# A nanobody against the UPF0235 protein Thena_0803

The target is the bacterial UPF0235 protein Thena_0803: MDYKIELKVTPNAKKESIEIKDGKIYCKVSAPPEDGKANRRVIELISEFFDCKRKDVEIFSGEKSKNKILLIKSENIFKKIKGWEQ

The starting binder is a 124-residue nanobody: QVQLVESGGGLVQAGGSLKVSCAASGRISSNYDEAWFRQAPGKEREFVSGIFLSVLQAYADSVKGRFTISRDNTKNTVSLQMDSLKPEDTAVYYCAATPKDLDDPPEPENWKYWGQGTQVTVSS

A model of the two together, with the target as the first chain:
């Protein structure tokens, strides 16, 4: 089963965070946008957030855009999300 | 209570596209997960695609890369855009909703509200 998420990325943030609002994930990374640095950090944070391997997370669209769609290839993502809810 | 009504089914040739939509009436909240299931003749009802926690778009392996789920919050409607259709996609397509429950979500018995279904037929 494949999973897609819609993201808005803010590079160069003072504090890193992941926030969910209106069906979209807002991801703040401290890394700069140049040379794929922000993209690599986004993949790291998202893989940690969903407790999956970094190789299972890839950018589906919007590689050069702050508005991205990520593809997540993990069979057990549902069980990990349950631990995230407040 | 939630009532679900599917629309958009029909006959299409292989390789074609079709969009099915599900309108919710009654009280539906952001605390509901929404999904499309399908049932072919002689087969069990199977998960096709869903929206979980308002952000996670899930796709069964049999439809990934071909189907796209989307939600229109102003119309309270969930739609499934089906591209590159194959004869094996022929089924009755059901819209379903349930209060958020992340344990074993693909199983039909975990879903509380169901539409009556819309027939999708893909000819070879």
């Amino acid at each position: 089963m494949d999973y897609k998420i819609e993201l808005k990325v803010t590079p160069n943030a003072k504090k890193e965070s992941i926030e969910i609002k209106d069906g979209k994930i807002y991801c703040k990374v401290s890394a700069p946008p140049e040379d794929g640095k922000a993209n690599r950090r986004v993949i790291e944070l998202i893989s940690e957030f969903f407790d999956c391997k970094r190789k299972d997370v890839e950018i589906f669209s919007g590689e050069k855009s702050k508005n991205k769609i990520l593809l997540i290839k993990s069979e057990n993502i549902f069980k990990k999300i349950k631990g995230w809810e407040q | 209570q939630v009532q679900l009504v599917e629309s958009g089914g029909g006959l299409v040739q292989a390789g074609g596209s079709l969009k099915v939509s599900c309108a919710a009436s009654g009280r539906i909240s952001s605390n509901y997960d929404e999904a499309w299931f399908r049932q072919a003749p002689g087969k069990e009802r199977e998960f096709v695609s869903g929206i979980f926690l308002s952000v996670l778009q899930a796709y069964a392996d049999s439809v990934k890369g071909r189907f796209t789920i989307s939600r229109d919050n102003t119309k309270n409607t969930v739609s499934l855009q089906m591209d590159s259709l194959k004869p094996e996609d022929t089924a009755v397509y059901y819209c379903a909703a349930t209060p958020k429950d992340l344990d074993d979500p693909p199983e039909p018995e975990n879903w509380k509200y169901w539409g009556q279904g819309t027939q999708v037929t893909v000819s070879s």

Residues are numbered sequentially along each chain, without antibody numbering conventions. The site on the target combines its N-terminal stretch (M1 to E6), a strand and turn region (I20 to I25), and a helical segment (I77 to E85). The starting nanobody meets it with CDR2, part of CDR3 and a few framework residues.

Each round alters the parent sequence, meaning the best design so far. All structures and all differences in binding described here come from computation, not experiment.

## CDR2 across the helix and strands

Round 1 makes the change F52G in CDR2, where the binder's F52 rests against the target's F78. The variant ranks far worse, and no reliable binding pose emerges. Glycine removes the entire side chain, so the ring probably supplies important hydrophobic contact, support for the loop, or both.

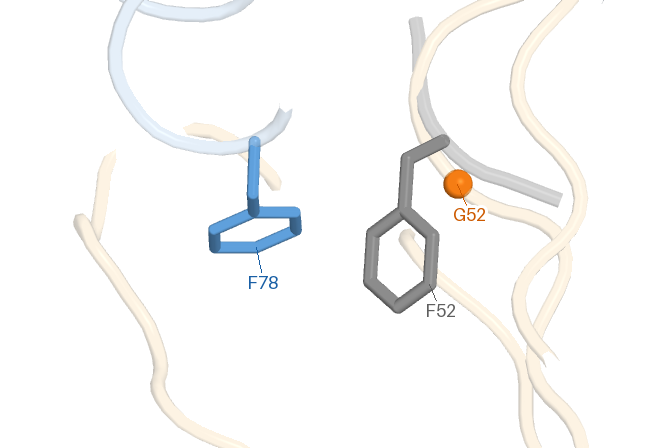
F52G beside the target's F78, with the old side chain in gray, the new one in orange and target residues in blue. These views use one predicted model apiece and draw its polar contacts as dashes; some don't hold up in repeat predictions, and the text doesn't count them.

Round 2 introduces V55I, at a valine that touches the target's I20, G23, K24 and I25. Predicted affinity is higher, and this becomes the parent sequence. Isoleucine keeps I20, G23 and I25, gives up K24 and reaches I81. Its extra carbon seems to fill hydrophobic space between the target's strands and helix. The gain comes even though the binder's A58 leaves target M1 and its D103 loses a salt bridge to target K82.

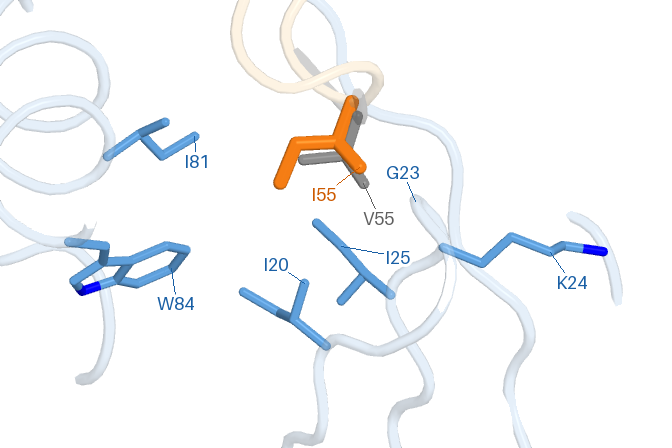
V55I among the target's I20, G23, K24, I25, I81 and W84.

Round 3 combines I55G/Q57E. I55 makes the contacts just described, while Q57 lies against the target's K4 and shares a backbone hydrogen bond with it. The variant is expected to be a much weaker binder and cannot be placed on the target with confidence. Emptying the space at 55 is a plausible cause, but the new charge at 57 may also contribute.

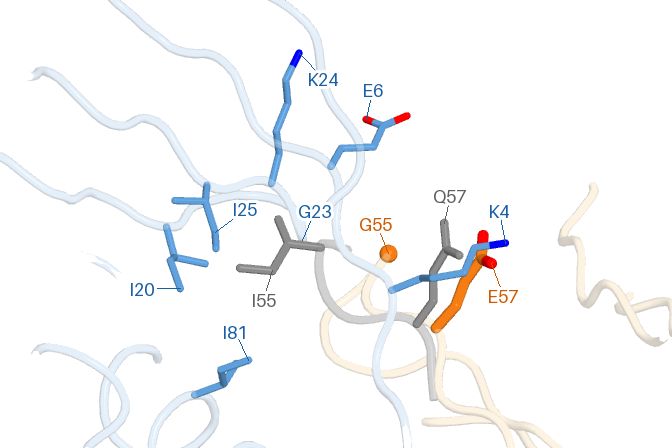
I55G/Q57E with the target's K4, E6, I20, I25 and I81.

In round 4, A58I/Y59Q alters the binder's A58, which touches target Y3, and Y59, which pairs with the backbone of target D2 and leans on K4. Predicted affinity is far lower, again without a dependable pose. Isoleucine may crowd the closely paired backbones, and glutamine lacks the broad face of tyrosine. The two effects cannot be separated.

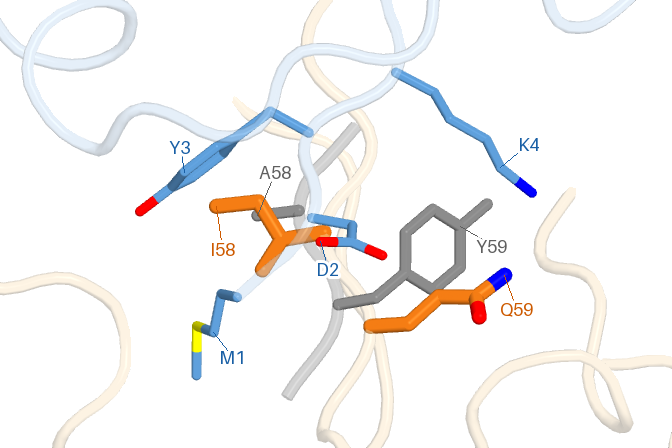
A58I/Y59Q along the target's M1, D2, Y3 and K4.

## Around K82, Y3 and K4

Round 5 tests D33E in CDR1, where the parent's aspartate forms a salt bridge with the target's K82. The design ranks worse. Glutamate holds no lasting contact with the target, although the binder's P106 now touches M1. Since the charge is unchanged, the bridge appears to depend on side-chain length as well.

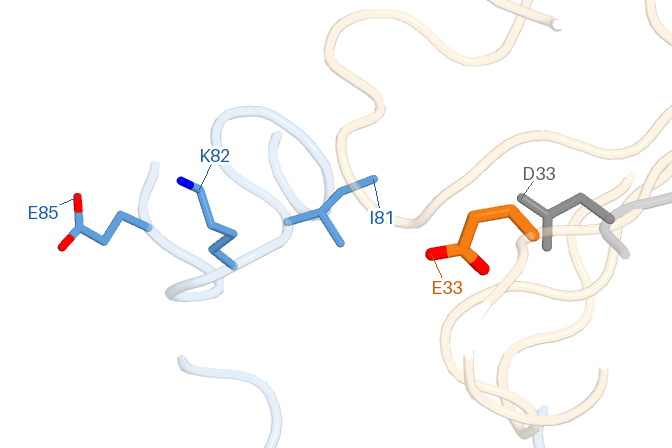
D33E near the target's I81, K82 and E85.

Round 6 pairs L56I/D103E. The binder's L56 sits among the target's Y3, I77, F78 and I81, while D103 only grazes K82. A weaker binder is expected. Both replacements keep the same partners, and the binder's I55 adds target I5, so the contacts do not account for the decline.

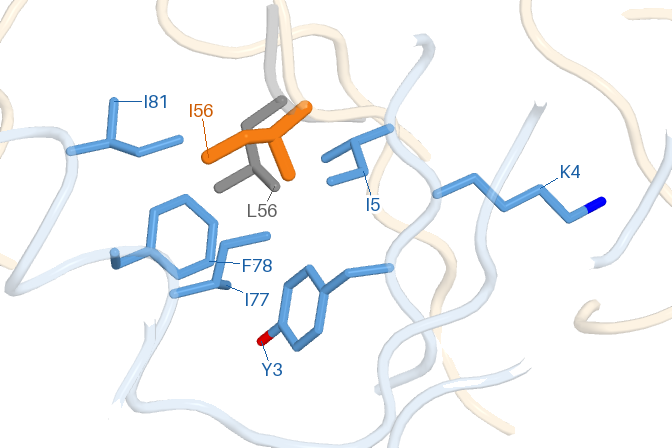
L56I among the target's Y3, I5, I77, F78 and I81.

Round 7 makes Y59M alone, replacing the tyrosine that bonds to the target's D2 backbone and lies against K4. Predicted affinity is lower. Methionine preserves the backbone bond but loses the K4 contact. This suggests that the ring has a role of its own, offering a flat surface to the hydrocarbon stem of the lysine.

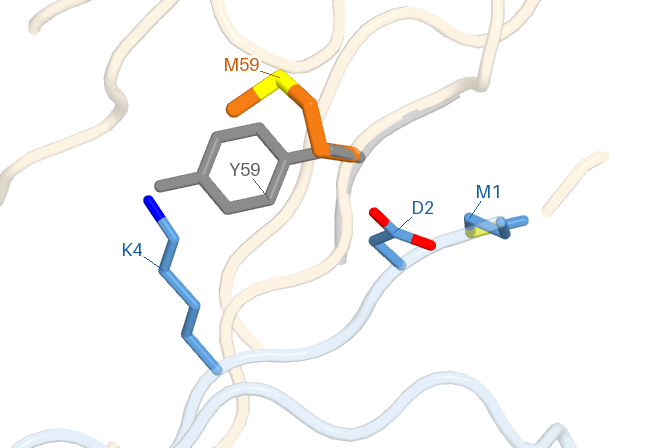
Y59M beside the target's M1, D2 and K4.

Round 8 brings N31D/L53Y. The binder's N31 has no persistent target contact, and L53 touches I81 and E85 on the target helix. The pair ranks better and is carried forward. D31 stays off the target, whereas Y53 adds K82 to the leucine's partners. Binder D103 regains its K82 bridge and P106 touches M1, while D61 loses a hydrogen bond to the M1 backbone. Broader coverage of the helix is a reasonable explanation, though N31D could act indirectly.

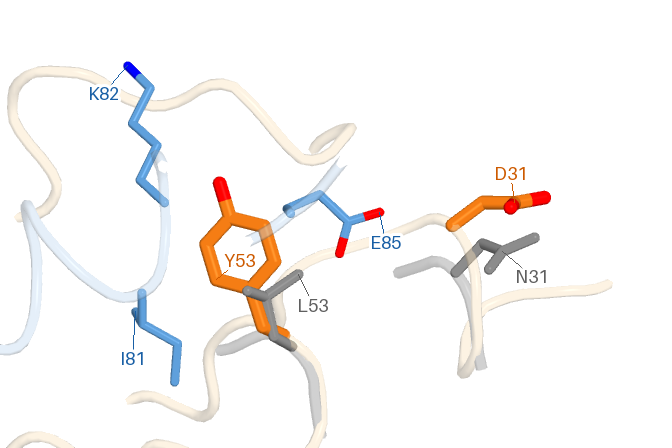
N31D/L53Y with the target's I81, K82 and E85.

Round 9 applies L56I/Y59S to the leucine in the target's Y3, I77, F78 and I81 cluster and the tyrosine beside D2 and K4. Predicted affinity is much lower. I56 retains its partners, but S59 loses both the backbone bond and K4, merely brushing M1 and D2. The visible damage is at 59, although a cost from L56I cannot be excluded.

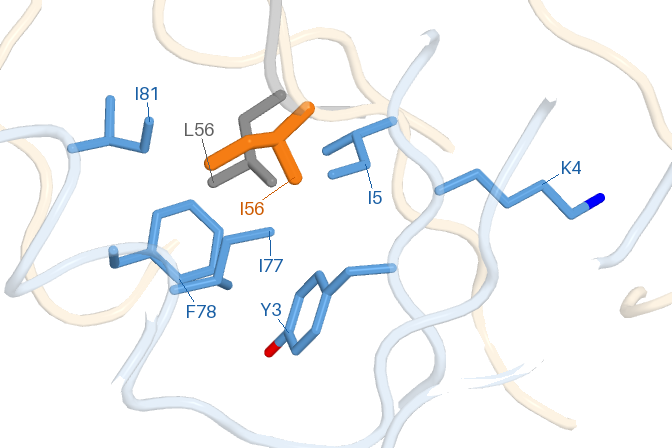
L56I with the target's Y3, K4, I77, F78 and I81.

## The end of the helix and CDR3

Round 10 makes Y53H/L56V. In the parent sequence, Y53 covers the target's I81, K82 and E85, and L56 contacts Y3, I77, F78 and I81. The ranking is about the same, and the parent stays. H53 touches I81 and W84 and hydrogen-bonds to the I81 backbone, while V56 trades F78 for I5. The binder's D101 gains contacts with K82 and G83, but I55 loses I20 and I81. Gains and losses may simply balance.

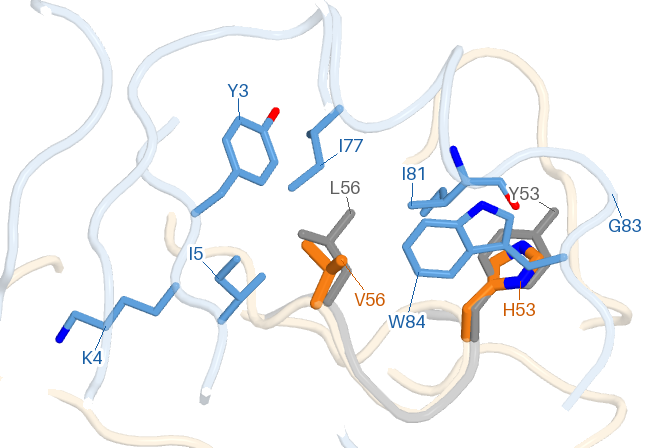
Y53H/L56V with the target's Y3, I5, I77, I81 and W84.

In round 11, Y53R/P105M replaces that same tyrosine and a CDR3 proline that touches the target's F78. The result is expected to be a stronger binder and becomes the parent sequence. R53 lies on I81 and W84, despite the nearby positive charge of K82, and M105 spans F78 and M1. Binder D33 and D104 now bridge to K82 in place of D103, and D61 recovers its bond to M1. Methionine's longer reach or the rearranged charge pairs could explain the gain.

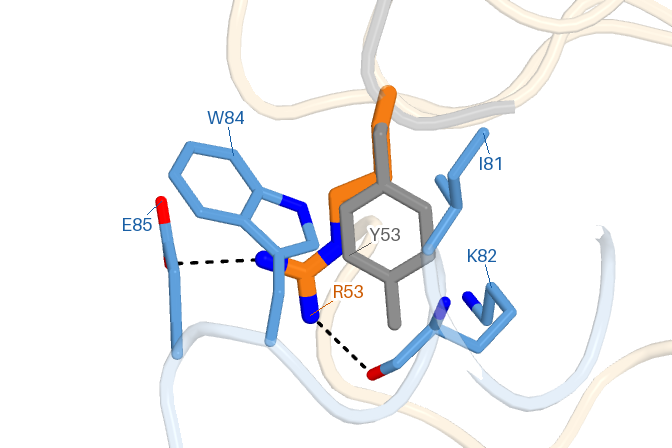
Y53R beside the target's I81, K82, W84 and E85.

Round 12 tries R53Y/D103T. The binder's R53 contacts target I81 and W84, and D103 at this point has no steady partner. Predicted affinity is essentially unchanged, so neither change is kept. Y53 adds E85, and T103 makes a backbone hydrogen bond with K82, while D104 loses its salt bridge there. One polar contact may be substituting for another.

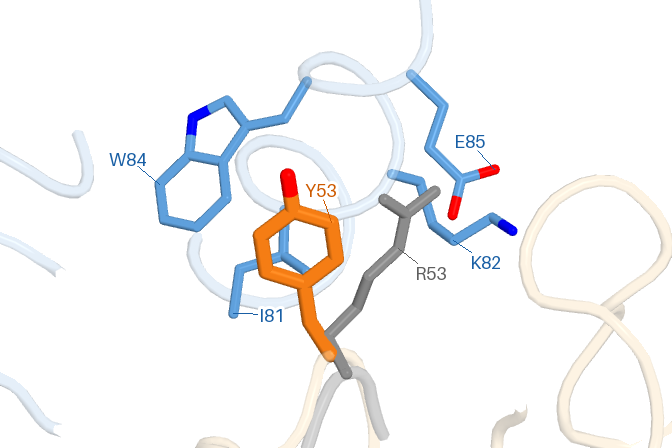
R53Y against the target's I81, K82, W84 and E85.

Round 13 combines K100L/D103T in CDR3, where K100 has a backbone hydrogen bond with the target's K82 and D103 remains unengaged. The variant ranks about level with the parent, which is retained. L100 touches target Q86, T103 bonds to K82, and R53 bonds to the I81 backbone. Loss of the binder's D33 bridge to K82 may offset these additions.

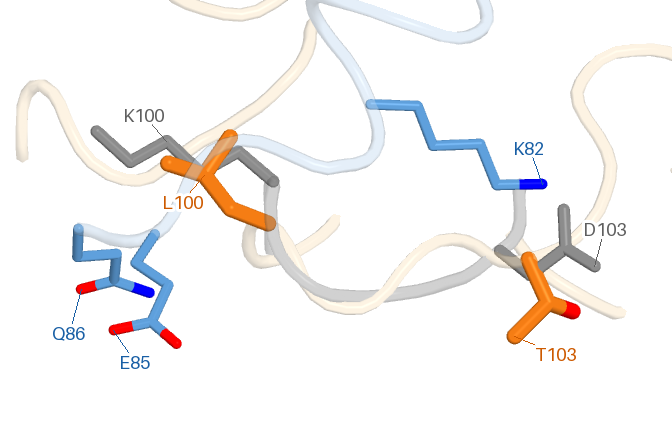
K100L/D103T near the target's K82, E85 and Q86.

Round 14 joins R53Y/S54G/K100L. Beforehand, R53 rests on the target's I81 and W84, S54 skims G23, and K100 bonds to K82. Predicted affinity is higher, and all three changes enter the parent sequence. Y53 covers I81, W84 and E85 and makes a backbone hydrogen bond with E85, which L100 also touches. G54 still only skims G23, and binder D33 comes near the like charge of E85.

R53Y and K100L each brought no net gain when paired with D103T. They may work better together, or glycine may let CDR2 settle differently, but no variant isolates the cause.

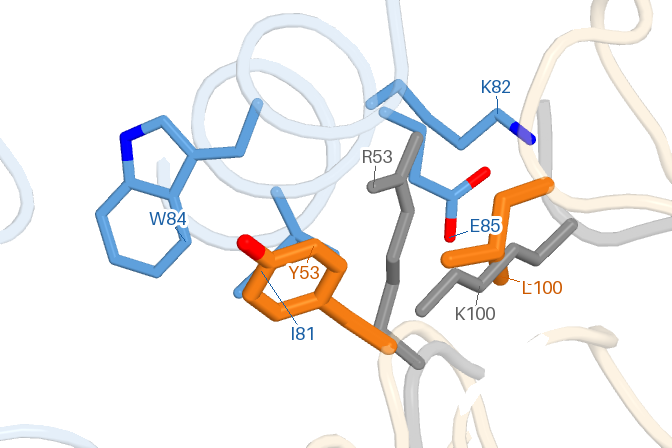
R53Y and K100L with the target's I81, K82, W84 and E85.

## Aromatic and polar contacts of CDR1 and CDR2

Round 15 makes Y53F/Q57E. Y53 holds the helix contacts just described, and Q57 now hydrogen-bonds to the target's E6 as well as pairing with K4. The design ranks far worse. F53 gains F78 and K82 but loses W84 and the bond to E85, while E57 keeps K4 and loses E6. Binder L102 and D103 engage K82 as D33 releases it, and L100 leaves E85. Repulsion between E57 and E6 would fit both rounds containing Q57E, though the missing tyrosine hydroxyl may matter too.

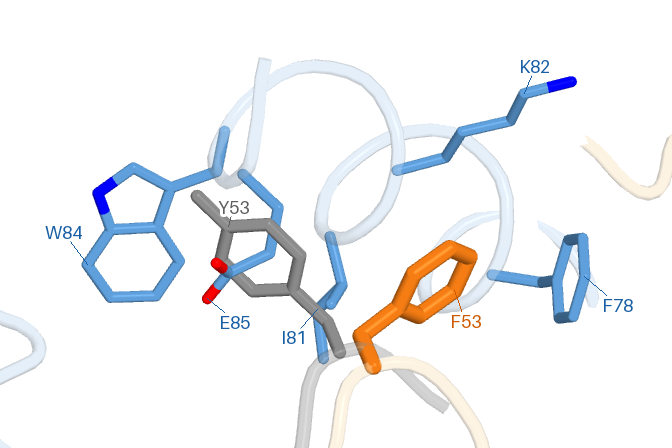
Y53F with the target's F78, I81, K82, W84 and E85.

Round 16 changes two aromatic residues through F52I/Y59M, the first touching the target's F78 and the second D2 and K4. A far weaker binder is expected. I52 still reaches F78, and M59 again keeps the backbone bond without K4. The binder's D33 bridge disappears, and Y53 exchanges W84 for K82. The drop exceeds that of Y59M in round 7, hinting that isoleucine is a poor substitute at 52, although the parent differs.

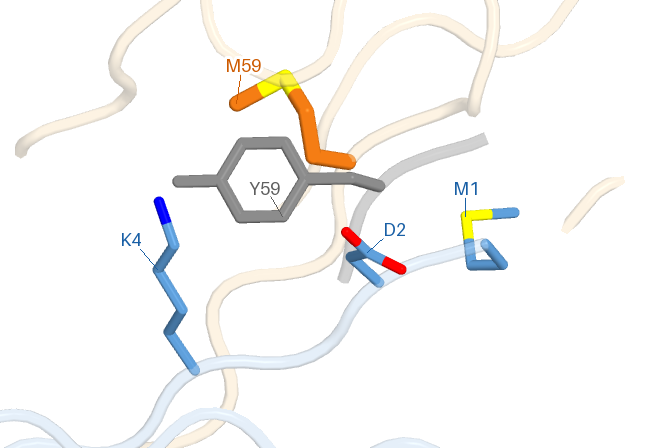
Y59M next to the target's M1, D2 and K4.

Round 17 introduces D33S/Y59S, at the aspartate bridging to target K82 and the tyrosine engaging D2 and K4. Predicted affinity is far lower. S33 has no stable contact, S59 barely reaches M1, and the binder's Y53 loses W84 and E85. Weakening two separate attachment points probably loosens the whole interface.

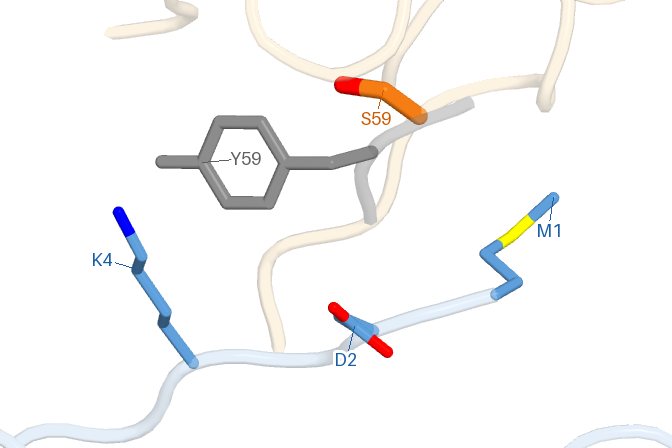
Y59S with the target's M1, D2 and K4.

Round 18 tests D33I alone, at the aspartate that pairs with the target's K82 while lying close to E85. It ranks far worse, with no trustworthy pose. Isoleucine removes any repulsion from E85, but it cannot form the salt bridge and puts a bulky nonpolar group near charged residues. As with glutamate and serine, the inference is that aspartate's short, charged side chain suits this spot.

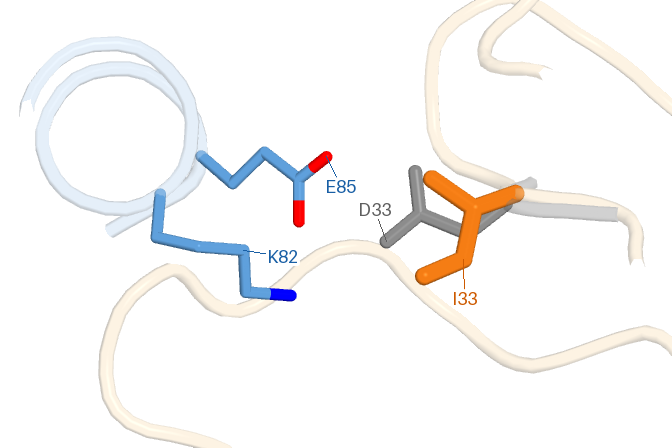
D33I, overlaid on the parent's pose, near the target's K82 and E85.

## What the target asks of a binder

The best design overall comes from round 14 and carries N31D/L53Y/S54G/V55I/K100L/P105M. It ranks far better than the start, and its interface is predicted with confidence.

Its sequence is: QVQLVESGGGLVQAGGSLKVSCAASGRISSDYDEAWFRQAPGKEREFVSGIFYGILQAYADSVKGRFTISRDNTKNTVSLQMDSLKPEDTAVYYCAATPLDLDDMPEPENWKYWGQGTQVTVSS

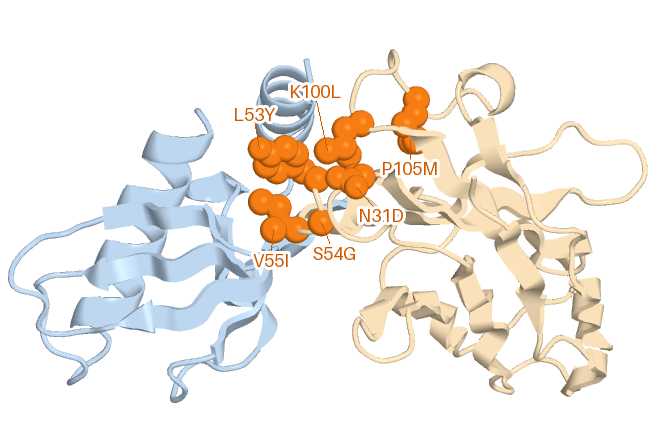
The final complex, with the target in pale blue, the binder in pale orange and side chains that differ from the start as orange spheres.

The predictions favor a hydrophobic center built from CDR2: phenylalanine at 52 against the target's F78, isoleucine at 55 between I20, I25 and I81, and leucine at 56 among Y3, I77, F78 and I81. Of the adopted changes, only V55I shows its benefit in isolation.

Along the target's N-terminal strand, they favor backbone pairing through binder residues 57 and 59, with glutamine available for E6, alanine at 58 and a tyrosine ring against K4. Framework residues F47, D61 and K64 complete this edge at the target's M1 and D2.

At the helix, they favor aspartate at 33 for the target's K82. Position 53 is more permissive, with tyrosine, arginine and histidine all appearing in competitive designs. Leucine at 100 and methionine at 105 add contacts with target E85 and F78, though their individual value is unresolved.

The changes to avoid are stripping the side chain from 52, lengthening or neutralizing D33, and replacing the ring at 59. Glycine at 55, glutamate at 57, phenylalanine at 53 and isoleucine at 52, 56 or 58 also warrant caution, since each appears only in combinations with lower predicted affinity.